Student: The target is RNA polymerase subunit sigma from Myxococcia, possibly just one domain: MQLLGSWELALSQPSDEALLAAYRSGDSSAFETLLRRYRHPVFNFVLRFVRERGPAEELYQDTWLKVIERCDDFRGDAKFSTWLYTIARNLCVDHQRKMRFRAHASLDAANPGSSPSAGERAANPGPSTEQLAAARRTGDRIARAVQALPDEQREVFLLRQLQALAFHEIAEIVGVPTNTVKSRMRYALERLRQDLDDLRDHEL

The starting binder is: MYLELNEIMAALYDPNLTDEDYREYGRRLRRIMREAKAEGEYNAHIRASTYLDLFAAAAGLEDKDELLEFVDAGQ

Backbone model:
């Protein structure tokens, strides 16, 4: 209805909570907007956590089915994003637990780096090809280091670095004290810093 | 964005950074982080976020949130 003042144009993006409330009231296009906002972030969290594309696609779909199933449980006293990632994280943890019991050891070597085909190998003008290649090698090293983090450190790192969640929000998602989240993040950062130090020493 | 991230990483090891240098690198990293997120460049997003935390540690700050508060406080 009718709210097109100039200052309101700058603030016209509806909140996640408003979209979920609209969906509950029968506006299915509100859910499509939520899904578009979170499609790539949720999939990338799931993919980088479980490190296998097939299971990640299934867990991603299951996450959204669970959101629909439980949307009446969401109260709005926490952020929608915190609730969403709690669902996604719990499905991922359940999956990892099942994989440990199935004991198919050699197939657990997932490739979370199955990149979305950015295709950035041909750099034209500007910086030298060698400078661009070096920049990409640094990014690849960091991606592999994230893949190698223990599960408990990797989930905290992904939630913190990709989703800009506060430590107390991550603590609610993971179900541990905030200080445990902070120390897991510190250990993850130290491992990545060591990889960067090694890269710098070997790449000149 | 890749070359800028490499330039910024080299500065991480500079022992002579001033407070204004930390503010400038923080502004650049926040911009890169937001651009990488918008473009779906998740490896660049992770790099920028991680460099913010590493610069925070080098500045004696607790984490990237404190560094970004320092950036926003601007002197």
């Amino acid at each position: 209805m009718q709210l097109l003042g100039s200052w309101e144009l700058a603030l016209s993006q509806p909140s996640d909570e408003a979209l979920l409330a609209a969906y509950r009231s029968g506006d299915s296009s509100a859910f499509e907007t939520l899904l578009r906002r979170y499609r790539h972030p949720v999939f990338n969290f799931v993919l980088r956590f479980v490190r296998e594309r097939g299971p990640a696609e299934e867990l991603y779909q299951d996450t959204w089915l669970k959101v629909i199933e439980r949307c009446d449980d969401f109260r709005g006293d926490a952020k929608f994003s915190t609730w969403l990632y709690t669902i996604a994280r719990n499905l991922c943890v359940d999956h990892q637990r099942k994989m440990r019991f199935r004991a198919h050891a050699s197939l657990d070597a997932a490739n979370p780096g199955s990149s979305p085909s950015a295709g950035e190998r041909a750099a034209n003008p500007g910086p030298s090809t060698e400078q661009l290649a070096a920049a990409r090698r640094t990014g690849d090293r960091i991606a592999r280091a994230v893949q190698a983090l223990p599960d408990e450190q990797r989930e905290v790192f992904l939630l913190r670095q990709l989703q800009a969640l506060a430590f107390h929000e991550i603590a609610e998602i993971v179900g541990v004290p905030t200080n445990t989240v902070k120390s897991r993040m510190r250990y993850a950062l130290e491992r990545l810093r060591q990889d960067l130090d090694d890269l710098r020493d070997h790449e000149l | 964005m890749y070359l800028e991230l490499n330039e910024i990483m080299a500065a991480l090891y500079d022992p002579n950074l001033t407070d204004e240098d930390y503010r400038e690198y923080g502004r650049r990293l926040r911009r890169i982080m937001r651009e990488a997120k918008a473009e779906g460049e998740y490896n660049a997003h992770i790099r920028a976020s991680t460099y913010l935390d590493l610069f925070a540690a080098a500045a004696g700050l607790e984490d990237k949130d404190e560094l970004l508060e320092f950036v926003d406080a601007g002197q």

Tutor: All structures here are modeled, and the binding effects estimated from them have not been tested experimentally.

Student: Binder N6 rests against target A135, while binder M9 grazes target T138, L196 and R200. What does N6D/M9R do to binding?

Tutor: It is predicted to weaken binding greatly. This candidate has no reliable placement on the target, so its contacts cannot tell us which substitution is responsible. The starting design remains the parent.

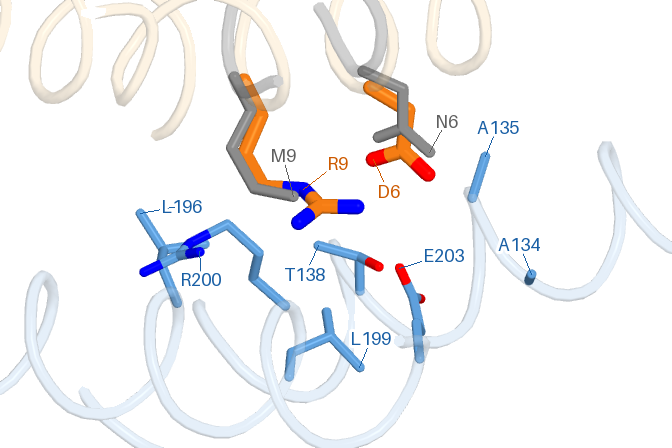
Binder substitutions N6D/M9R near target A135, T138, L196 and E203, with old side chains gray, new ones orange and target residues blue. Each close-up shows one of several predicted models, with close polar atoms joined by dashes; the description keeps to bonds found in a majority of the models.

Student: Binder D65 forms a salt bridge with target R160. Which way does D65S shift affinity?

Tutor: Downward; affinity likely drops. Serine only brushes R160, and losing the charge pair may explain the cost, at least in this parent. D65 stays.

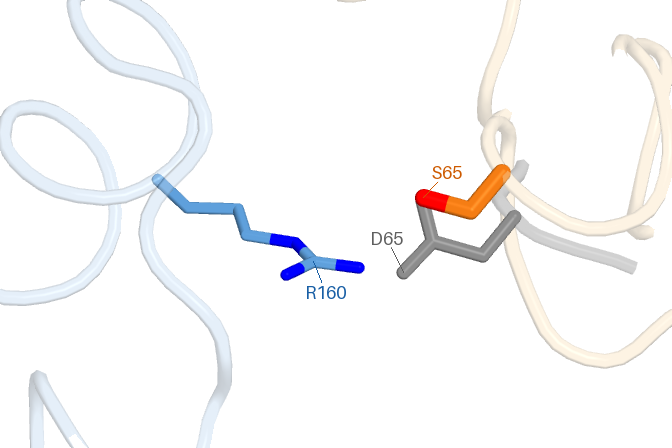
D65S beside target R160.

Student: Consider M9R/D53Y. Binder M9 has only glancing contacts, while D53 hydrogen-bonds to target Q161 and touches L189. Does this raise, lower or preserve binding?

Tutor: It lowers predicted binding sharply, leaving no dependable bound arrangement. Tyrosine may be too bulky to replace aspartate there, but the two substitutions cannot be separated. Neither is kept.

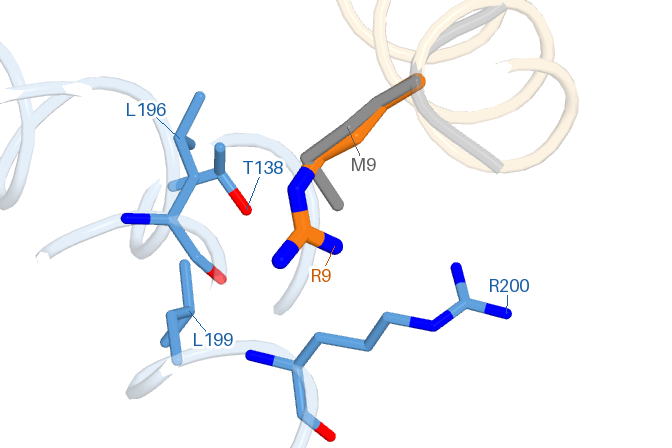
M9R overlaid on the parent's pose, near target T138, L196 and R200.

Student: Binder L3 lies against target P127 and Q131. Binder R47 hydrogen-bonds to the backbone of target A135 and contacts T138 and I142. How does L3V/R47W affect the favorability of binding?

Tutor: It goes up in the prediction. Valine meets target Q131 and L132, tryptophan covers T138, G139 and I142, and binder N6 gains a hydrogen bond to T138. That largely nonpolar patch may prefer an uncharged side chain to arginine, though either substitution could contribute. This becomes the parent.

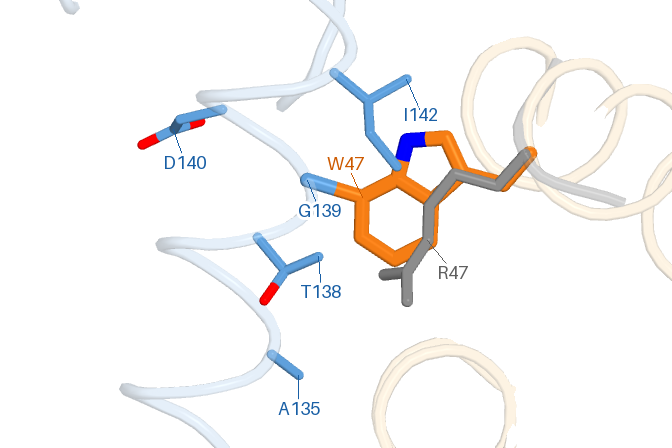
R47W among target A135, T138, G139 and I142.

Student: Binder N6 now contacts target A135 and T138, and D65 still pairs with target R160. What does N6D/D65H do?

Tutor: It weakens modeled binding greatly. Aspartate keeps the hydrogen bond to T138, but histidine hardly reaches R160. Binder Y42, H45 and S49 also lose contacts with target H40, L162 and Q161, respectively, suggesting a wider disturbance. The parent stands.

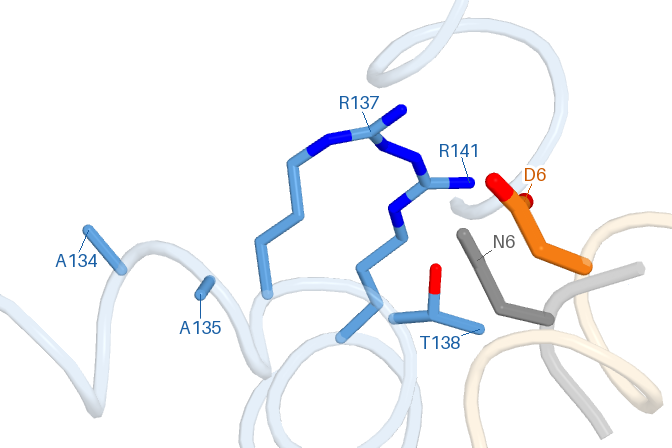
N6D near target A134, A135 and T138.

Student: Predict the direction for N6I/E41D. Binder N6 hydrogen-bonds to target T138, while binder E41, in a loop, has no lasting target contact.

Tutor: Steeply downward; affinity likely drops, and no convincing bound structure emerges. Isoleucine's side chain cannot make that hydrogen bond, which may matter, but the loop substitution could also hurt. Both are dropped.

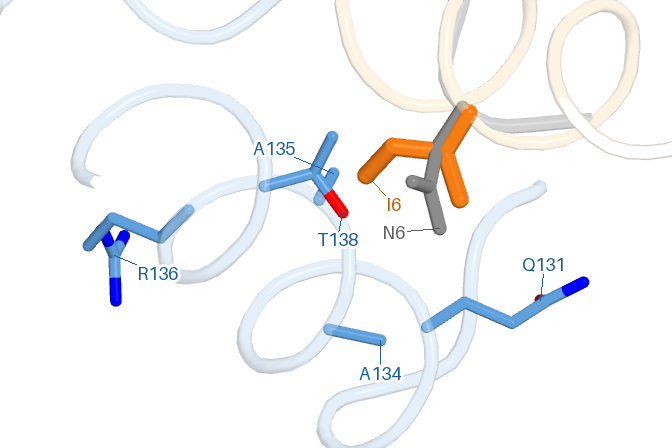
N6I overlaid on the parent's pose, near target Q131, A135 and T138.

Student: Consider E7K/L54I. Binder E7 skims target Q131, and L54 sits against target L189 and R193. Is binding raised, lowered or preserved?

Tutor: Preserved, approximately, in the prediction. Lysine also skims Q131. Isoleucine keeps R193 but loses L189, while binder M9 settles against target R200. Exchanging similarly sized hydrophobic residues seems tolerable, and the parent is unchanged.

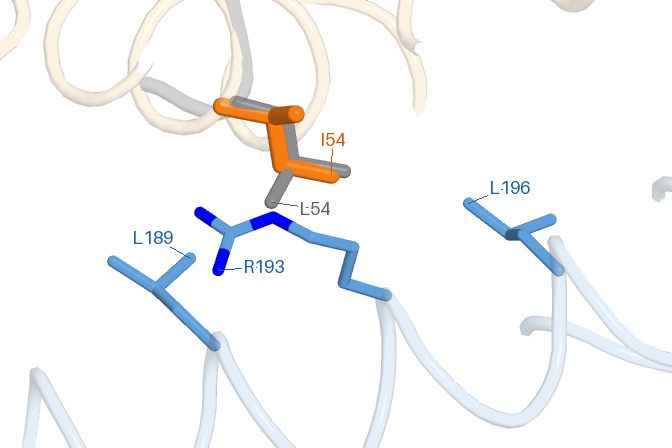
L54I near target L189, R193 and L196.

Student: Binder V3 contacts target Q131 and L132. How does the reversion V3L affect the favorability of binding?

Tutor: It is essentially unaffected in the prediction. Leucine reaches the same residues, while contacts elsewhere come and go. This suggests that R47W supplied the earlier gain. V3 stays.

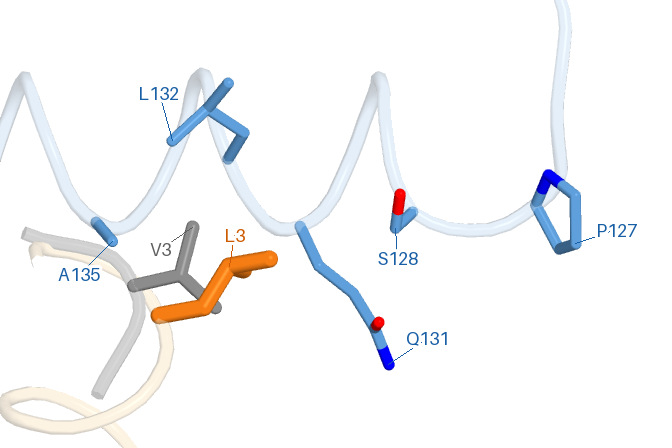
V3L near target P127, Q131 and L132.

Student: Binder M9 lightly touches target T138 and L196, while L54 contacts target L189 and R193. What does M9R/L54F do to binding?

Tutor: It strengthens predicted binding. Arginine lies along target L196 and forms a salt bridge with E203. Phenylalanine spans target L189, L192, R193 and L196, plausibly filling this leucine-rich surface more completely. Either could help, and M9R's earlier poor showings came with different accompanying substitutions and another parent. Both are carried forward.

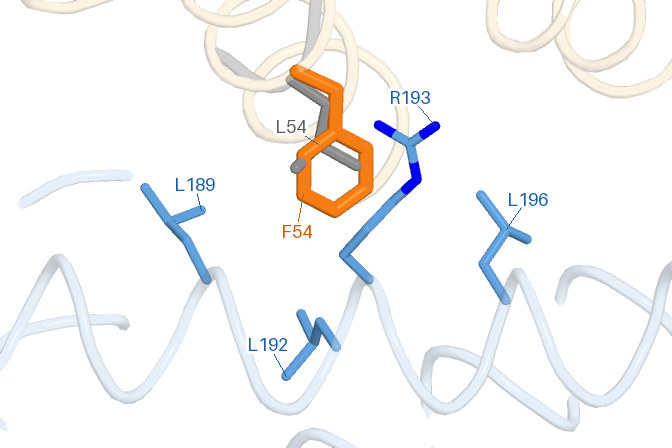
L54F among target L189, L192, R193 and L196.

Student: Binder L12 grazes target R193 and L196, beside the patch F54 covers. Which way does L12V/F54Y shift affinity?

Tutor: Neither way; affinity is likely about unchanged. Valine only grazes R193. Tyrosine hydrogen-bonds to the target backbone at L189 and R193 but gives up close contact with L192 and L196, so polar gains may offset nonpolar losses. The parent stays.

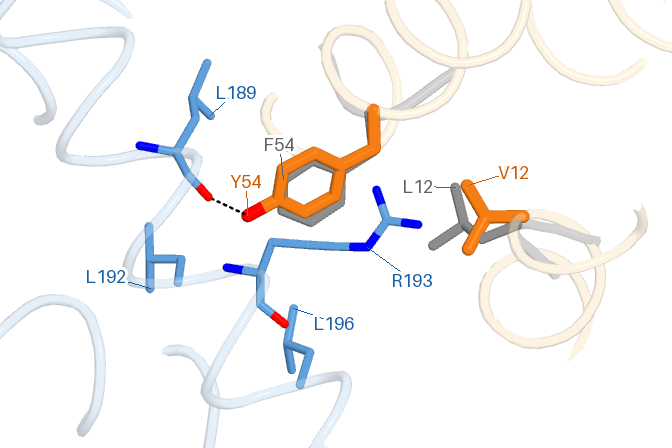
L12V/F54Y near target L189, L192, R193 and L196.

Student: Consider N6E/S49T. Binder N6 touches target A135 and hydrogen-bonds to T138, while S49 rests on target Q161. Does binding rise, fall or hold?

Tutor: It is expected to hold. Glutamate keeps both contacts and adds target A134, but approaches the like-charged E203. Threonine stays on Q161 and hydrogen-bonds to it through the binder backbone. These effects may cancel, and negative charge at position 6 is evidently tolerable here. Neither is adopted.

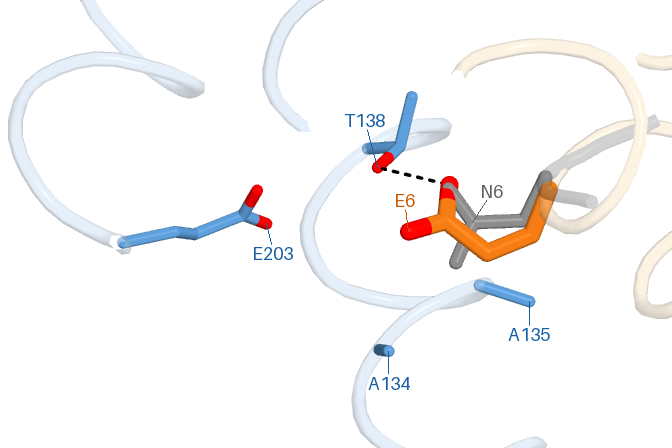
N6E near target A134, A135, T138 and E203.

Student: Binder E7 brushes target Q131, and D65 forms its salt bridge with target R160. How does E7K/D65G affect the favorability of binding?

Tutor: The predicted favorability hardly moves. Lysine brushes Q131 too, and glycine has no persistent target contact. The salt bridge therefore seems dispensable here, and the contacts don't explain why D65S was costly earlier. The parent is retained.

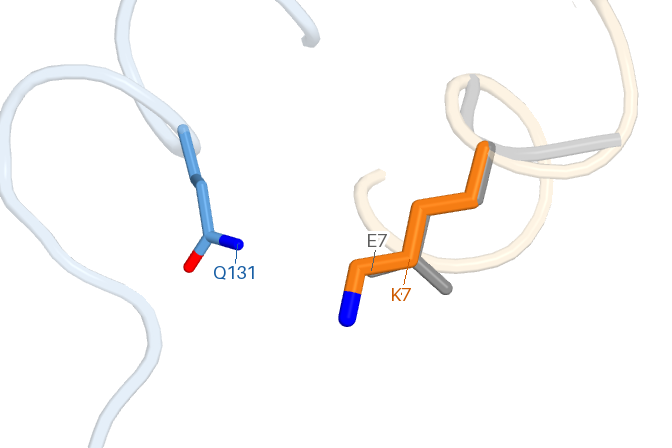
E7K beside target Q131.

Student: Binder H45 hydrogen-bonds to the backbone of target Q161 and leans on L162. What does H45L do?

Tutor: It strengthens computed binding. Leucine keeps the L162 contact, although the hydrogen bond disappears, as does the salt bridge between binder D63 and target R160. A nonpolar side chain probably suits L162 better and is cheaper to remove from water. This is the new parent.

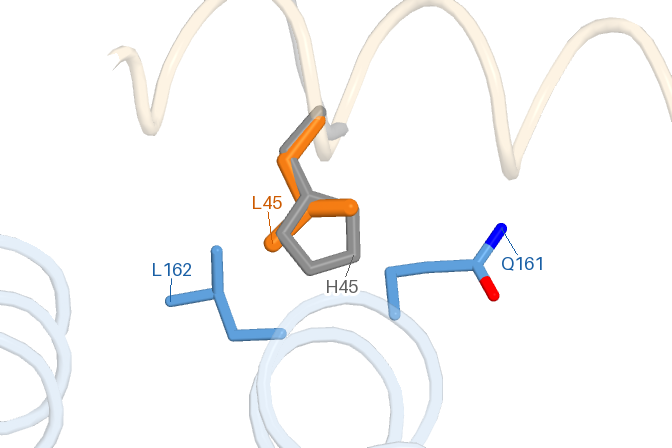
H45L beside target Q161 and L162.

Student: Binder L45 touches target L162, and T50 hydrogen-bonds to target Q161. Predict the direction for L45F/T50K.

Tutor: Far downward; affinity likely drops, with no trustworthy placement on the target. Both side chains grow, so either might crowd the interface. Neither is kept.

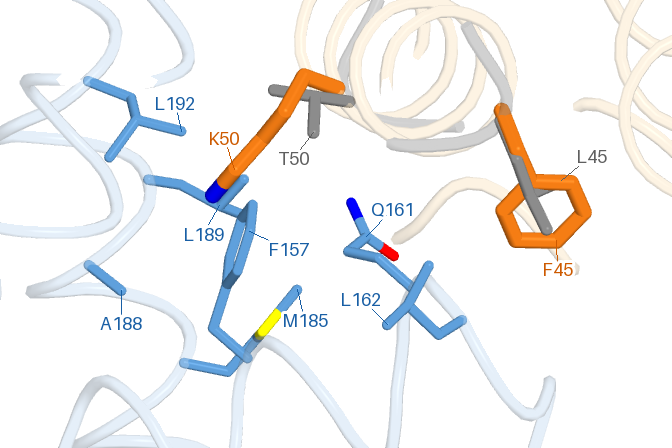
L45F/T50K overlaid on the parent's pose, near target F157, Q161, L162 and L189.

Student: Consider T50K alone, replacing that hydrogen-bond partner of target Q161. Does it raise, lower or preserve binding?

Tutor: It lowers predicted binding drastically, again without a credible bound structure. T50K is thus sufficient for such a loss. A long, charged lysine probably fits poorly where a small threonine meets Q161 amid hydrophobic target residues. T50 stays.

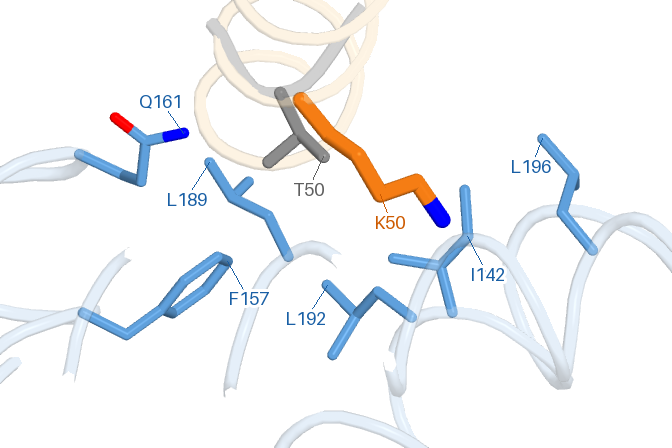
T50K overlaid on the parent's pose, near target I142, F157, Q161 and L192.

Student: Binder L45 contacts target L162, and I46 nestles against target F157 and L162. How does L45F/I46D affect the favorability of binding?

Tutor: It goes far down in the prediction. Phenylalanine leaves L162 and only skims target Q161. Aspartate still touches F157 and forms a salt bridge with target R48, which binder N43 no longer hydrogen-bonds to. Losing hydrophobic cover on L162 and placing charge against F157 probably outweigh the new pairing, though each substitution's share is unknown. The parent stands.

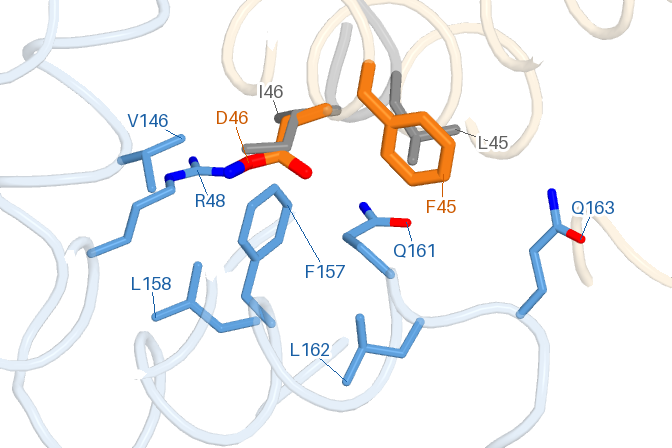
L45F/I46D near target R48, F157, Q161 and L162.

Student: Binder V3 touches target P127, Q131 and L132, and W47 covers target A135, T138, G139 and I142. What does V3L/W47T do to binding?

Tutor: Nothing notable; predicted binding holds steady. Leucine keeps Q131 and L132, threonine only brushes G139 and I142, and binder N43 gains contact with target A143. The large ring appears unnecessary here, so R47W may have helped mainly by removing arginine. V3 and W47 remain.

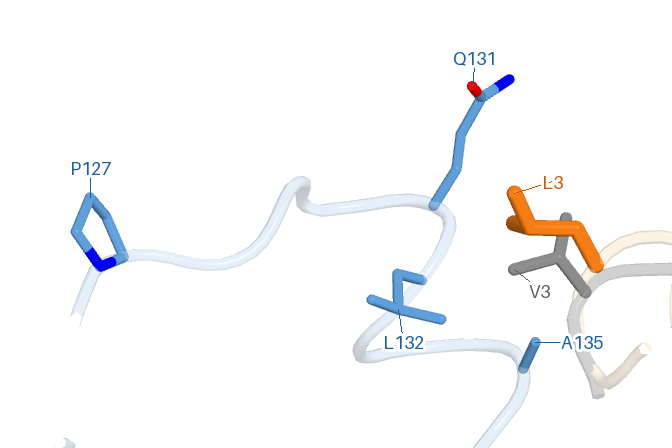
V3L near target P127, Q131, L132 and A135.

Student: Binder F54 spans target L189, L192, R193 and L196. Which way does F54D shift affinity?

Tutor: Sharply downward; affinity likely drops. Aspartate forms a salt bridge with R193 but abandons the leucines. The charge pair apparently cannot replace that hydrophobic contact, so F54 stays.

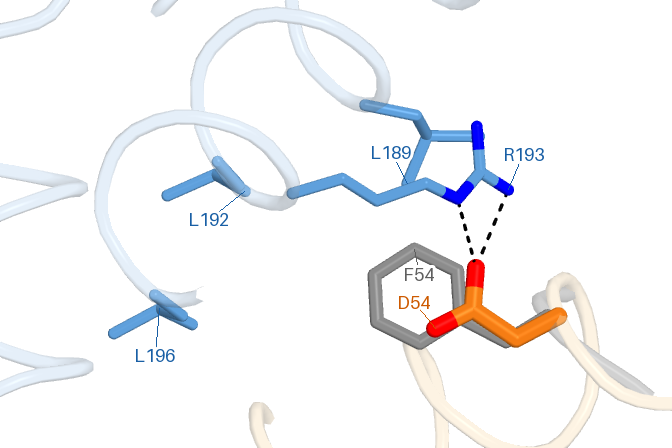
F54D among target L189, L192, R193 and L196.

Student: Which design is best overall?

Tutor: The one carrying L3V/M9R/H45L/R47W/L54F, predicted to bind far better than the start, with a confidently modeled interface: MYVELNEIRAALYDPNLTDEDYREYGRRLRRIMREAKAEGEYNALIWASTYLDFFAAAAGLEDKDELLEFVDAGQ

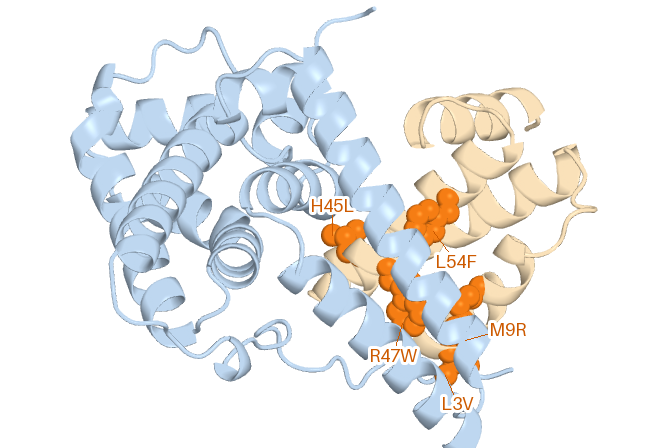
The final complex, with the target pale blue, the binder pale orange and side chains that differ from the start as orange spheres.

Student: What does this target want from a binder?

Tutor: The predictions favor hydrophobic contact along the binder's third helix: leucine at 45 against target L162, isoleucine at 46 against F157 and L162, and phenylalanine or tyrosine at 54 by L189 and R193. At binder position 47, uncharged tryptophan or threonine seems preferable to arginine. Binder T50 and D53 supply compact hydrogen-bond partners for target Q161, with the clearest evidence for keeping T50.

On the first helix, the favored design has a polar residue at 6 reaching target T138 and arginine at 9 pairing with E203, though neither contribution is isolated. Binder Y13 contacts target D197 and R200, but is never varied. Positions 3 and 7 look permissive, and the value of binder D65's salt bridge seems to depend on context.

The predictions argue against lysine at 50 and aspartate at 54, and less conclusively against aspartate at 6 or 46 and tyrosine at 53. Above all, they disfavor trading hydrophobic cover on this target for a salt bridge.